# Designing a nanobody against a Luteibacter BrnT toxin

Our target was a BrnT family toxin from Luteibacter, possibly one domain of it: MTGPRFEWDDEKARKNLSKHGITFTSAAEVFKDAWVLEEPDDRDYSEHRHIAIGVANRQTLFVVFTPRGESIRLISARKAARHEFTRYWNNRLLHA

We began with this nanobody: QVQLQESGGGLVQAGGSLRVSCAASGRTISDFGNAWFRQAPGKEREFLAAMSVSGRTKYGDSVRGRFTISRDYAKNSVDLQLDGLRPEDTAVYYCAARPYYNRGISEEGMDYWGQGTQVTVSS

This is the structural model for those sequences.
Amino acid sequence: MTGPRFEWDDEKARKNLSKHGITFTSAAEVFKDAWVLEEPDDRDYSEHRHIAIGVANRQTLFVVFTPRGESIRLISARKAARHEFTRYWNNRLLHA
Amino acid sequence: QVQLQESGGGLVQAGGSLRVSCAASGRTISDFGNAWFRQAPGKEREFLAAMSVSGRTKYGDSVRGRFTISRDYAKNSVDLQLDGLRPEDTAVYYCAARPYYNRGISEEGMDYWGQGTQVTVSS
């Protein structure tokens, strides 16, 4: 097994696709990005939600997830906002 | 709140292998970014390996290809497999965890530390 397994609620995935144009299968590809940034979700005081900022299908995405043992549960995915895009690419250019 | 406890240290001959484990209590180990460090007497603490919440790994240059970080979900531990050991790998090995981000893999970014386990490699 070379990477994590992914899970999600199918209704949330359909709503996410409708709202943001991003499938969760596409969003999962962010976790193959060697330069992915992972951060806790500042809005989640329990600290069980995390954010991944990375590239999938030539887009920089912002993905909310939570770890579930050997799996990653995807919660939402959208295109990175300008600040998030800049942070990802600055980090990648500095360390490339 | 999480408590970390290392185990698996000991004496091993050069060229040998050893597995050190870091068991977590209080929280699930995968809720954290995890890292291993070591410190030999009179030297600065050295980064060895890290695993992010999503399972991505990073290795220090001195141990790349010889050490492997992994999680054991059944034991709620983060483990470090030490292969090809050399006398210069002799040190106290520490595990550490951070609860919120994977920026910067330094001891300053770690919130929780274990007490350490001694690894001694003889010639």
């Amino acid at each position: 097994m070379t990477g994590p397994r992914f899970e999600w609620d199918d209704e949330k995935a359909r709503k996410n696709l409708s709202k943001h144009g991003i499938t969760f299968t596409s969003a999962a590809e962010v976790f193959k990005d060697a330069w992915v940034l992972e951060e806790p979700d500042d809005r989640d005081y329990s600290e069980h939600r995390h954010i991944a900022i990375g590239v999938a299908n030539r887009q920089t995405l912002f993905v909310v997830f939570t770890p579930r043992g050997e799996s990653i549960r995807l919660i939402s995915a959208r295109k990175a906002a300008r600040h998030e895009f800049t942070r990802y690419w600055n980090n990648r250019l500095l360390h490339a | 709140q999480v408590q970390l406890q290392e185990s698996g240290g000991g004496l091993v001959q050069a060229g040998g292998s050893l597995r050190v484990s870091c068991a977590a209590s209080g929280r699930t180990i995968s809720d954290f970014g995890n890292a291993w460090f070591r410190q030999a007497p009179g030297k600065e603490r050295e980064f060895l390996a890290a695993m992010s919440v999503s399972g991505r790994t990073k290795y220090g240059d001195s141990v790349r290809g010889r050490f492997t970080i992994s999680r054991d979900y059944a034991k709620n531990s983060v483990d470090l497999q030490l292969d090809g050991l050399r006398p210069e790998d002799t040190a106290v090995y520490y595990c550490a965890a951070r609860p919120y981000y994977n920026r910067g893999i330094s001891e300053e970014g770690m919130d929780y530390w274990g007490q350490g386990t001694q690894v001694t490699v003889s010639s």

All the structures and binding changes you will meet were computed by a model, and none was measured. Numbering runs sequentially along each chain, without an antibody scheme.

Let's look at the site. The target presented a strand running from L37 to P40, with acidic E38 and E39 in the middle and nonpolar F31, F65 and P67 nearby. In the binder's CDR2, S52, V53 and S54 hydrogen-bonded to target E38, while R56 reached the backbone of target F31. In CDR3, Y100 and Y101 rested on target P40 and E39. Each mutant was built on, and compared with, the best design so far, which I'll call the current lead.

## V53L and P99Y

What V53L in CDR2 and P99Y in CDR3 did to predicted binding was weaken it. Binder V53 had nestled against target H50, F65 and P67, its backbone bonded to E38, while binder P99 had no consistent partner. The mutant could not be placed reliably on the target. Leucine may have been too long for that niche, though the pair left the cause open.

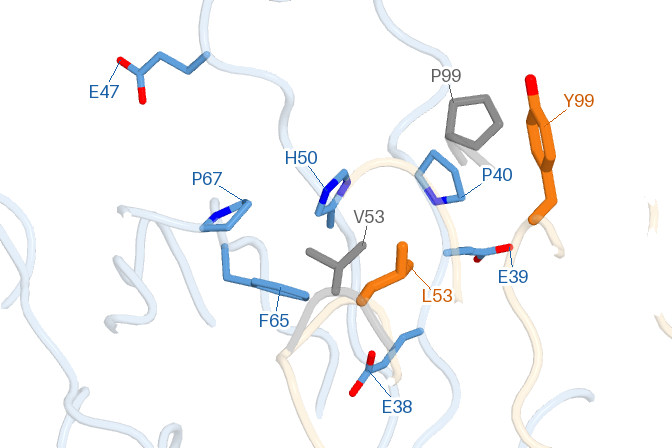
V53L and P99Y near target E38, P40, H50, F65 and P67, with old side chains gray, new ones orange and target residues blue. The close-ups each come from a single predicted structure, whose polar contacts are dashed; the text counts only contacts that most of the models share.

## D31G, V53Y and Y101R

D31G, V53Y and Y101R, one in each CDR, went down as a predicted regression from the current lead. Binder D31 had grazed target H50 and P67, and binder Y101 had leaned on target E39. Again there was no trustworthy pose. Enlarging V53 was the common thread, suggesting limited room there, but it was never tested alone.

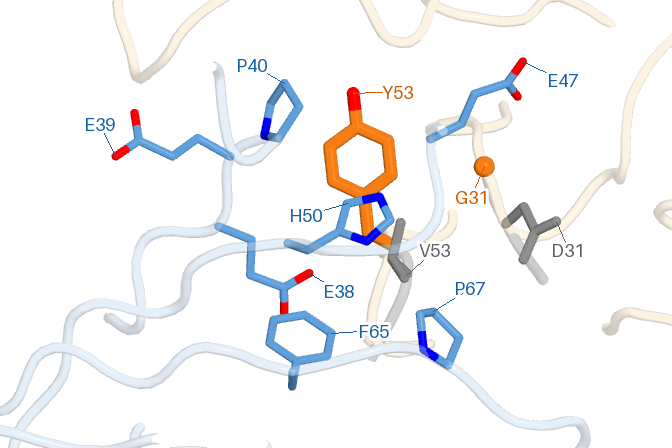
V53Y and D31G near target E38, E47, H50, F65 and P67.

## D31N and R103P

The model marked D31N in CDR1 with R103P in CDR3 as affinity-enhancing. Asparagine turned a glancing contact into a hydrogen bond with target H50. Proline brushed target L37 and N91, where arginine had held nothing, and binder S54 picked up target I72. Either substitution could have helped, and both went forward.

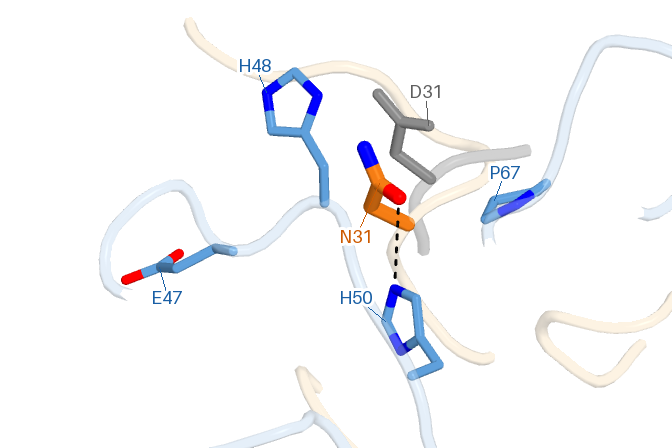
D31N beside target E47, H48, H50 and P67.

## S52L

Following S52L in CDR2, predicted affinity fell sharply. Serine had hydrogen-bonded to target E38, and with leucine the model found no convincing arrangement. A bulky hydrocarbon cannot donate a hydrogen bond to a carboxylate, so I infer that the small hydroxyl mattered. We kept serine.

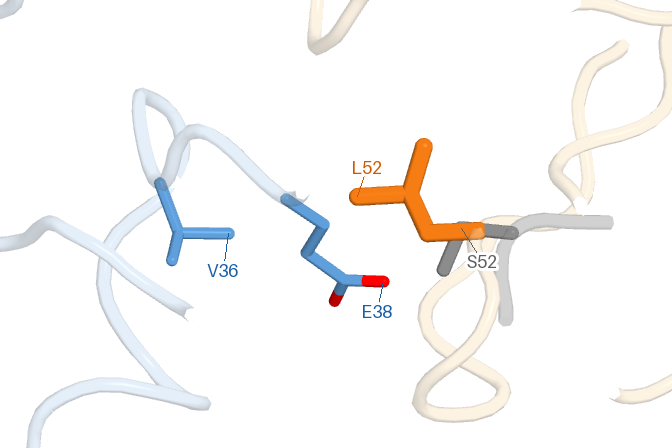
S52L beside target V36 and E38.

## G104P

What G104P did to modelled binding was strengthen it, and this mutant became the current lead. The CDR3 glycine had made no lasting contact. Proline lay against target H95, and the backbone of binder P103 gained a hydrogen bond to target N91. Adjacent prolines restrict a loop, and may have held this one toward the target's helix.

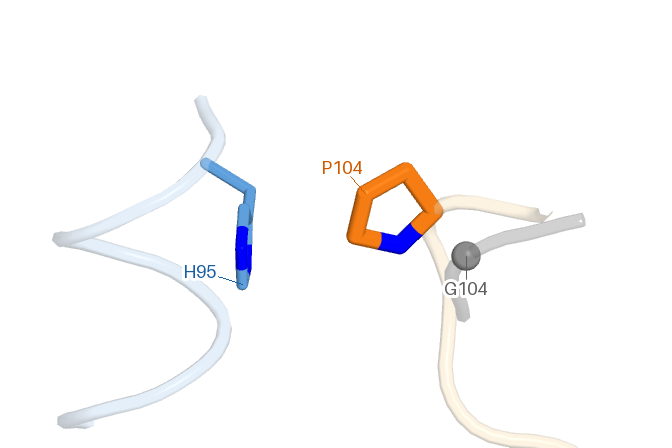
G104P beside target H95.

## Y100R

Y100R in CDR3 came in as a computed improvement on the current lead, and was carried forward. Tyrosine by then sat against target E39, and so did arginine. Positive charge plausibly suited this acidic strand, although no new salt bridge appeared. In fact, one between binder R27 and target E47 was lost, so the contacts alone did not explain the gain.

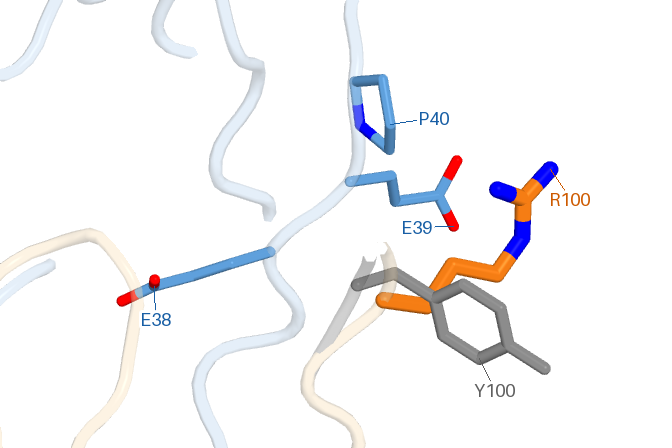
Y100R beside target E38, E39 and P40.

## G55R, R56K and Y101W

We can label G55R and R56K in CDR2, with Y101W in CDR3, as affinity-enhancing in the prediction. R55 reached target E70, where glycine had offered nothing. K56 traded packing on target A34 for V36, and hydrogen-bonded to the backbone of target F31 and D33. W101 kept tyrosine's backbone-to-backbone bond with target E38 and laid its larger ring over V36 and E38.

Binder R27 regained target E47, while binder N31 lost its bond to target H50 and binder P104 left target W35. Added charge and wider packing could both have contributed. All three substitutions joined the current lead, sharing the credit.

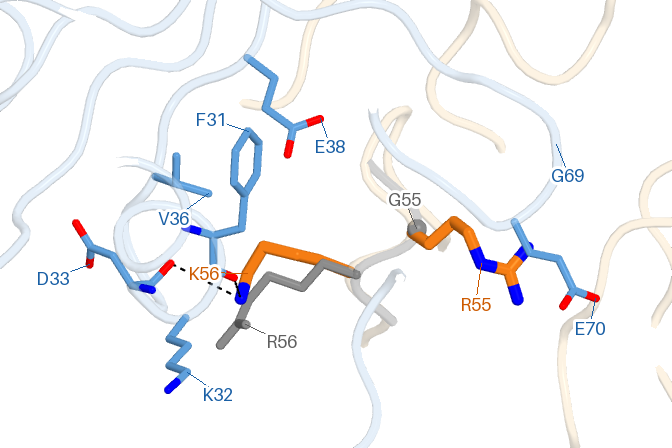
R56K and G55R near target F31, D33, V36, E38 and E70.

## S54F

With S54F in CDR2, expected affinity dropped steeply. Notice that phenylalanine touched more of the target, adding F6 and V30 to a pocket of F31, F65 and I72. But serine had bonded to target E38 through both backbone and hydroxyl, and only the backbone bond survived. Binder K56 also let go of target D33. The extra packing apparently could not pay for crowding a carboxylate and removing its partner.

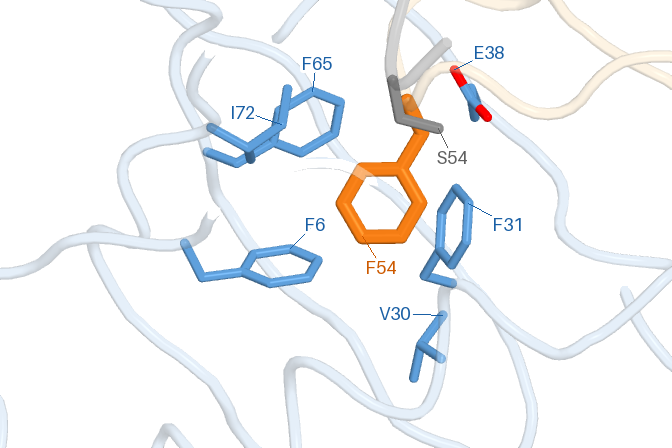
S54F among target F6, V30, F31, E38, F65 and I72.

## N31T

What N31T in CDR1 did to computed binding was weaken it. Asparagine had been skimming target H50 and P67. Threonine made a backbone hydrogen bond to H50, but binder R27 lost its salt bridge to target E47. The branched side chain may have disturbed the loop, though Y100R had lost the same bridge and still come out ahead. Asparagine stayed.

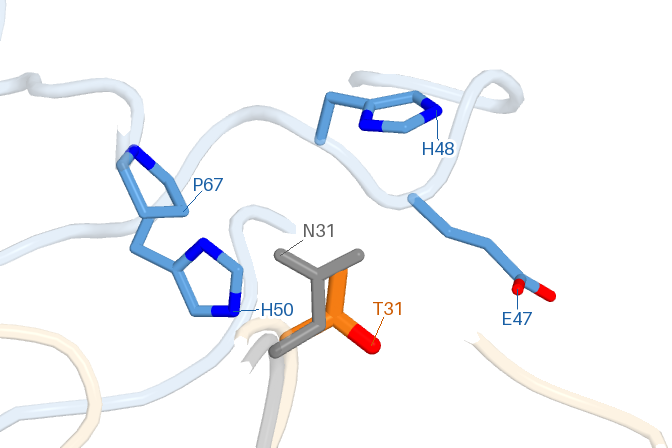
N31T beside target E47, H48, H50 and P67.

## R98A and N102S

R98A with N102S, both in CDR3, registered as a predicted step up and gave us a new current lead. Neither arginine nor alanine at 98 engaged the target consistently. At 102, firm contact with target L37 became a light touch on L37 and N91. Smaller side chains may have eased the loop, but the contacts gave no clear reason.

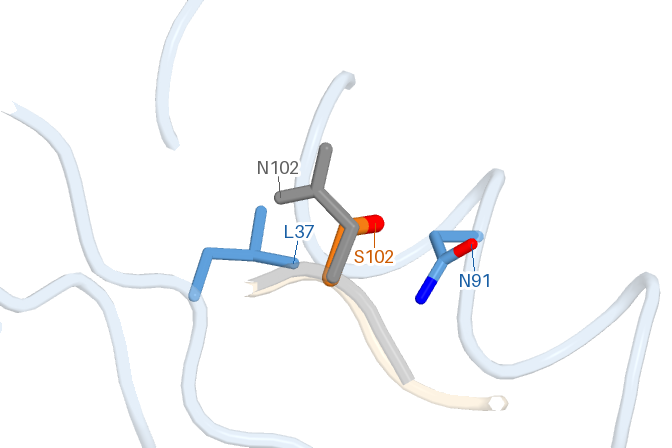
N102S beside target L37 and N91.

## N31D

The model rated N31D, a return to the starting residue, as about affinity-neutral. Aspartate hydrogen-bonded and packed with target H48, where asparagine had only grazed E47, H50 and P67. That hinted that R103P had driven the earlier paired gain, although the background had since changed. We retained asparagine.

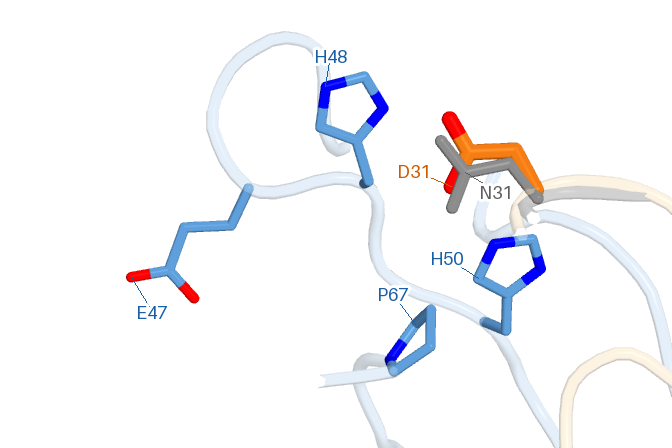
N31D beside target E47, H48, H50 and P67.

## K58L

After K58L in CDR2, predicted affinity was roughly maintained. Neither side chain had a regular partner on the target, which probably explains the indifference. The current lead stood.

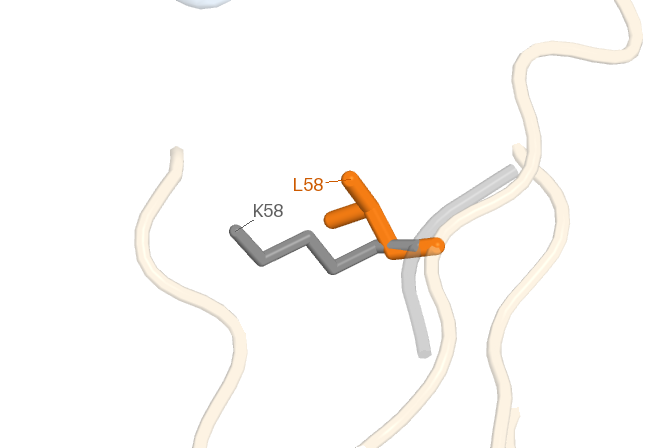
K58L, with no target residue near enough to be drawn.

## P99Y

What P99Y alone did to modelled binding was leave it much as it was. Proline now rested on target P40, and tyrosine did likewise. This pointed toward V53L as the trouble in the first mutant, with the caution that CDR3 had changed considerably. Proline remained.

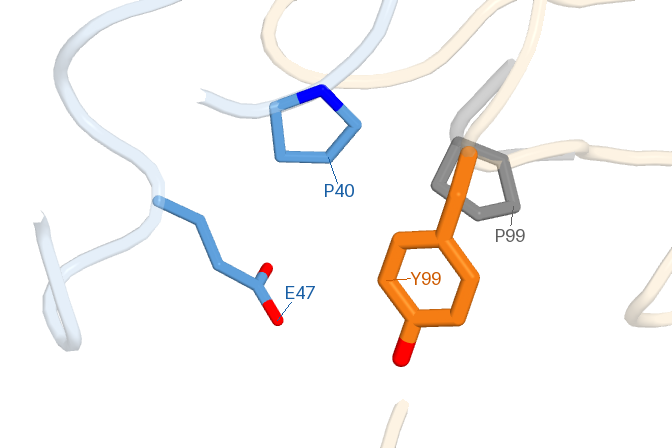
P99Y beside target P40 and E47.

## I29V and P99Y

I29V in CDR1 with P99Y showed no real computed change from the current lead. Position 29 stayed off the target with either side chain, and tyrosine again simply took over proline's contact with target P40. Neither was adopted.

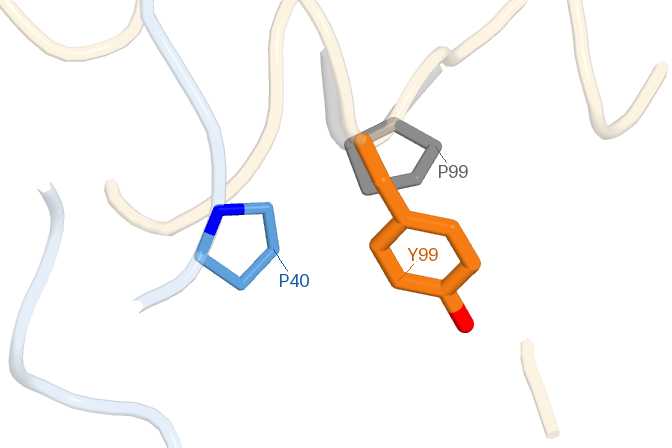
P99Y beside target P40.

## F32Y, S54H and W101L

F32Y, S54H and W101L, spread across the three CDRs, were predicted to be strongly affinity-reducing, and the binder shifted on the target. Its residue 32 lost a faint contact with target E47, H54 left serine's pocket to graze target P4, and L101 lost tryptophan's hold on target V36 and E38. Binder S52 parted from target E38, and binder K56 from target F31 and V36. Bulk at 54 was a suspect, given S54F, but the smaller residue at 101 could also have contributed.

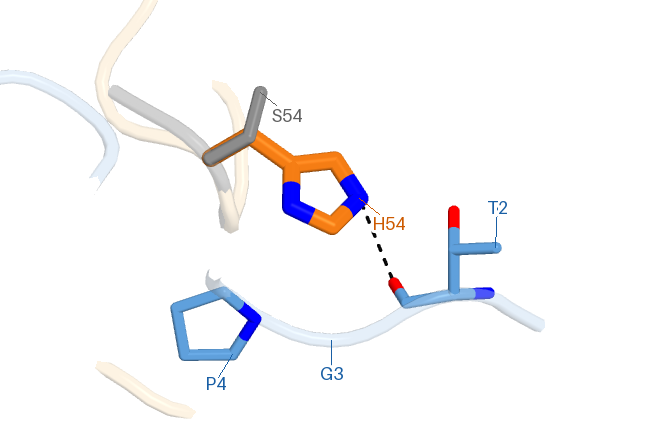
S54H near target T2, G3 and P4, with the old binder laid onto the new pose.

## I29V and S106R

Following I29V with S106R in CDR3, expected affinity held about level. Valine again stayed clear of the target, and arginine just brushed target H95, which serine had not reached. So marginal a contact seemed to add little, and the current lead was unchanged.

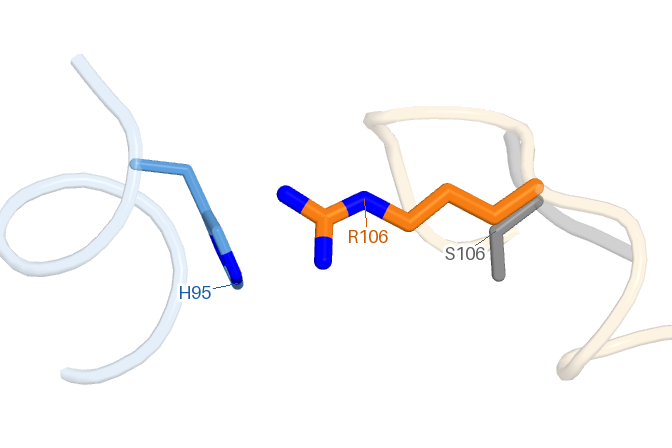
S106R beside target H95.

## The resulting design

The best design carried D31N, G55R, R56K, R98A, Y100R, Y101W, N102S, R103P and G104P. Its interface was modelled with confidence, and its predicted binding was far better than at the start.

Here is its sequence: QVQLQESGGGLVQAGGSLRVSCAASGRTISNFGNAWFRQAPGKEREFLAAMSVSRKTKYGDSVRGRFTISRDYAKNSVDLQLDGLRPEDTAVYYCAAAPRWSPPISEEGMDYWGQGTQVTVSS

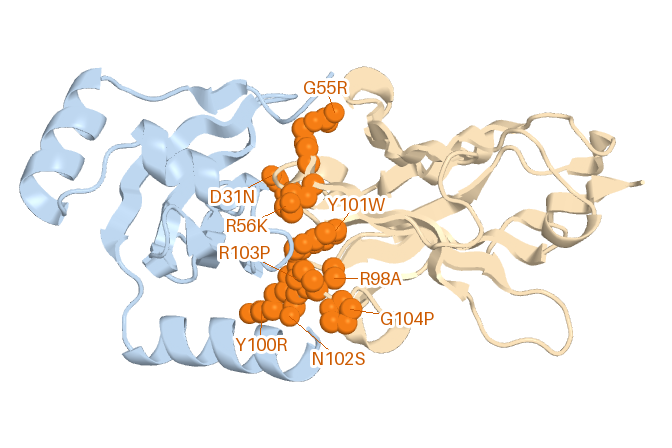
The whole final complex, with the target pale blue, the binder pale orange and side chains that differ from the start as orange spheres.

## What this target wants

The predictions favor a binder organized around target E38: small hydroxyl side chains at binder 52 and 54, a compact valine at 53, and a backbone bond from 101. Around that core, they favor arginine at 100 beside target E39 and prolines at 103 and 104 toward target N91 and H95. As a group, R55, K56 and W101 suited the surface formed by target E70, the F31 and D33 backbone, and V36.

Binder positions 29, 58, 99 and 106 tolerated the substitutions tried, and 31 accepted asparagine or aspartate better than threonine. Above all, the predictions argue against bulk at 52 and 54, and probably 53, even when it buys more contact.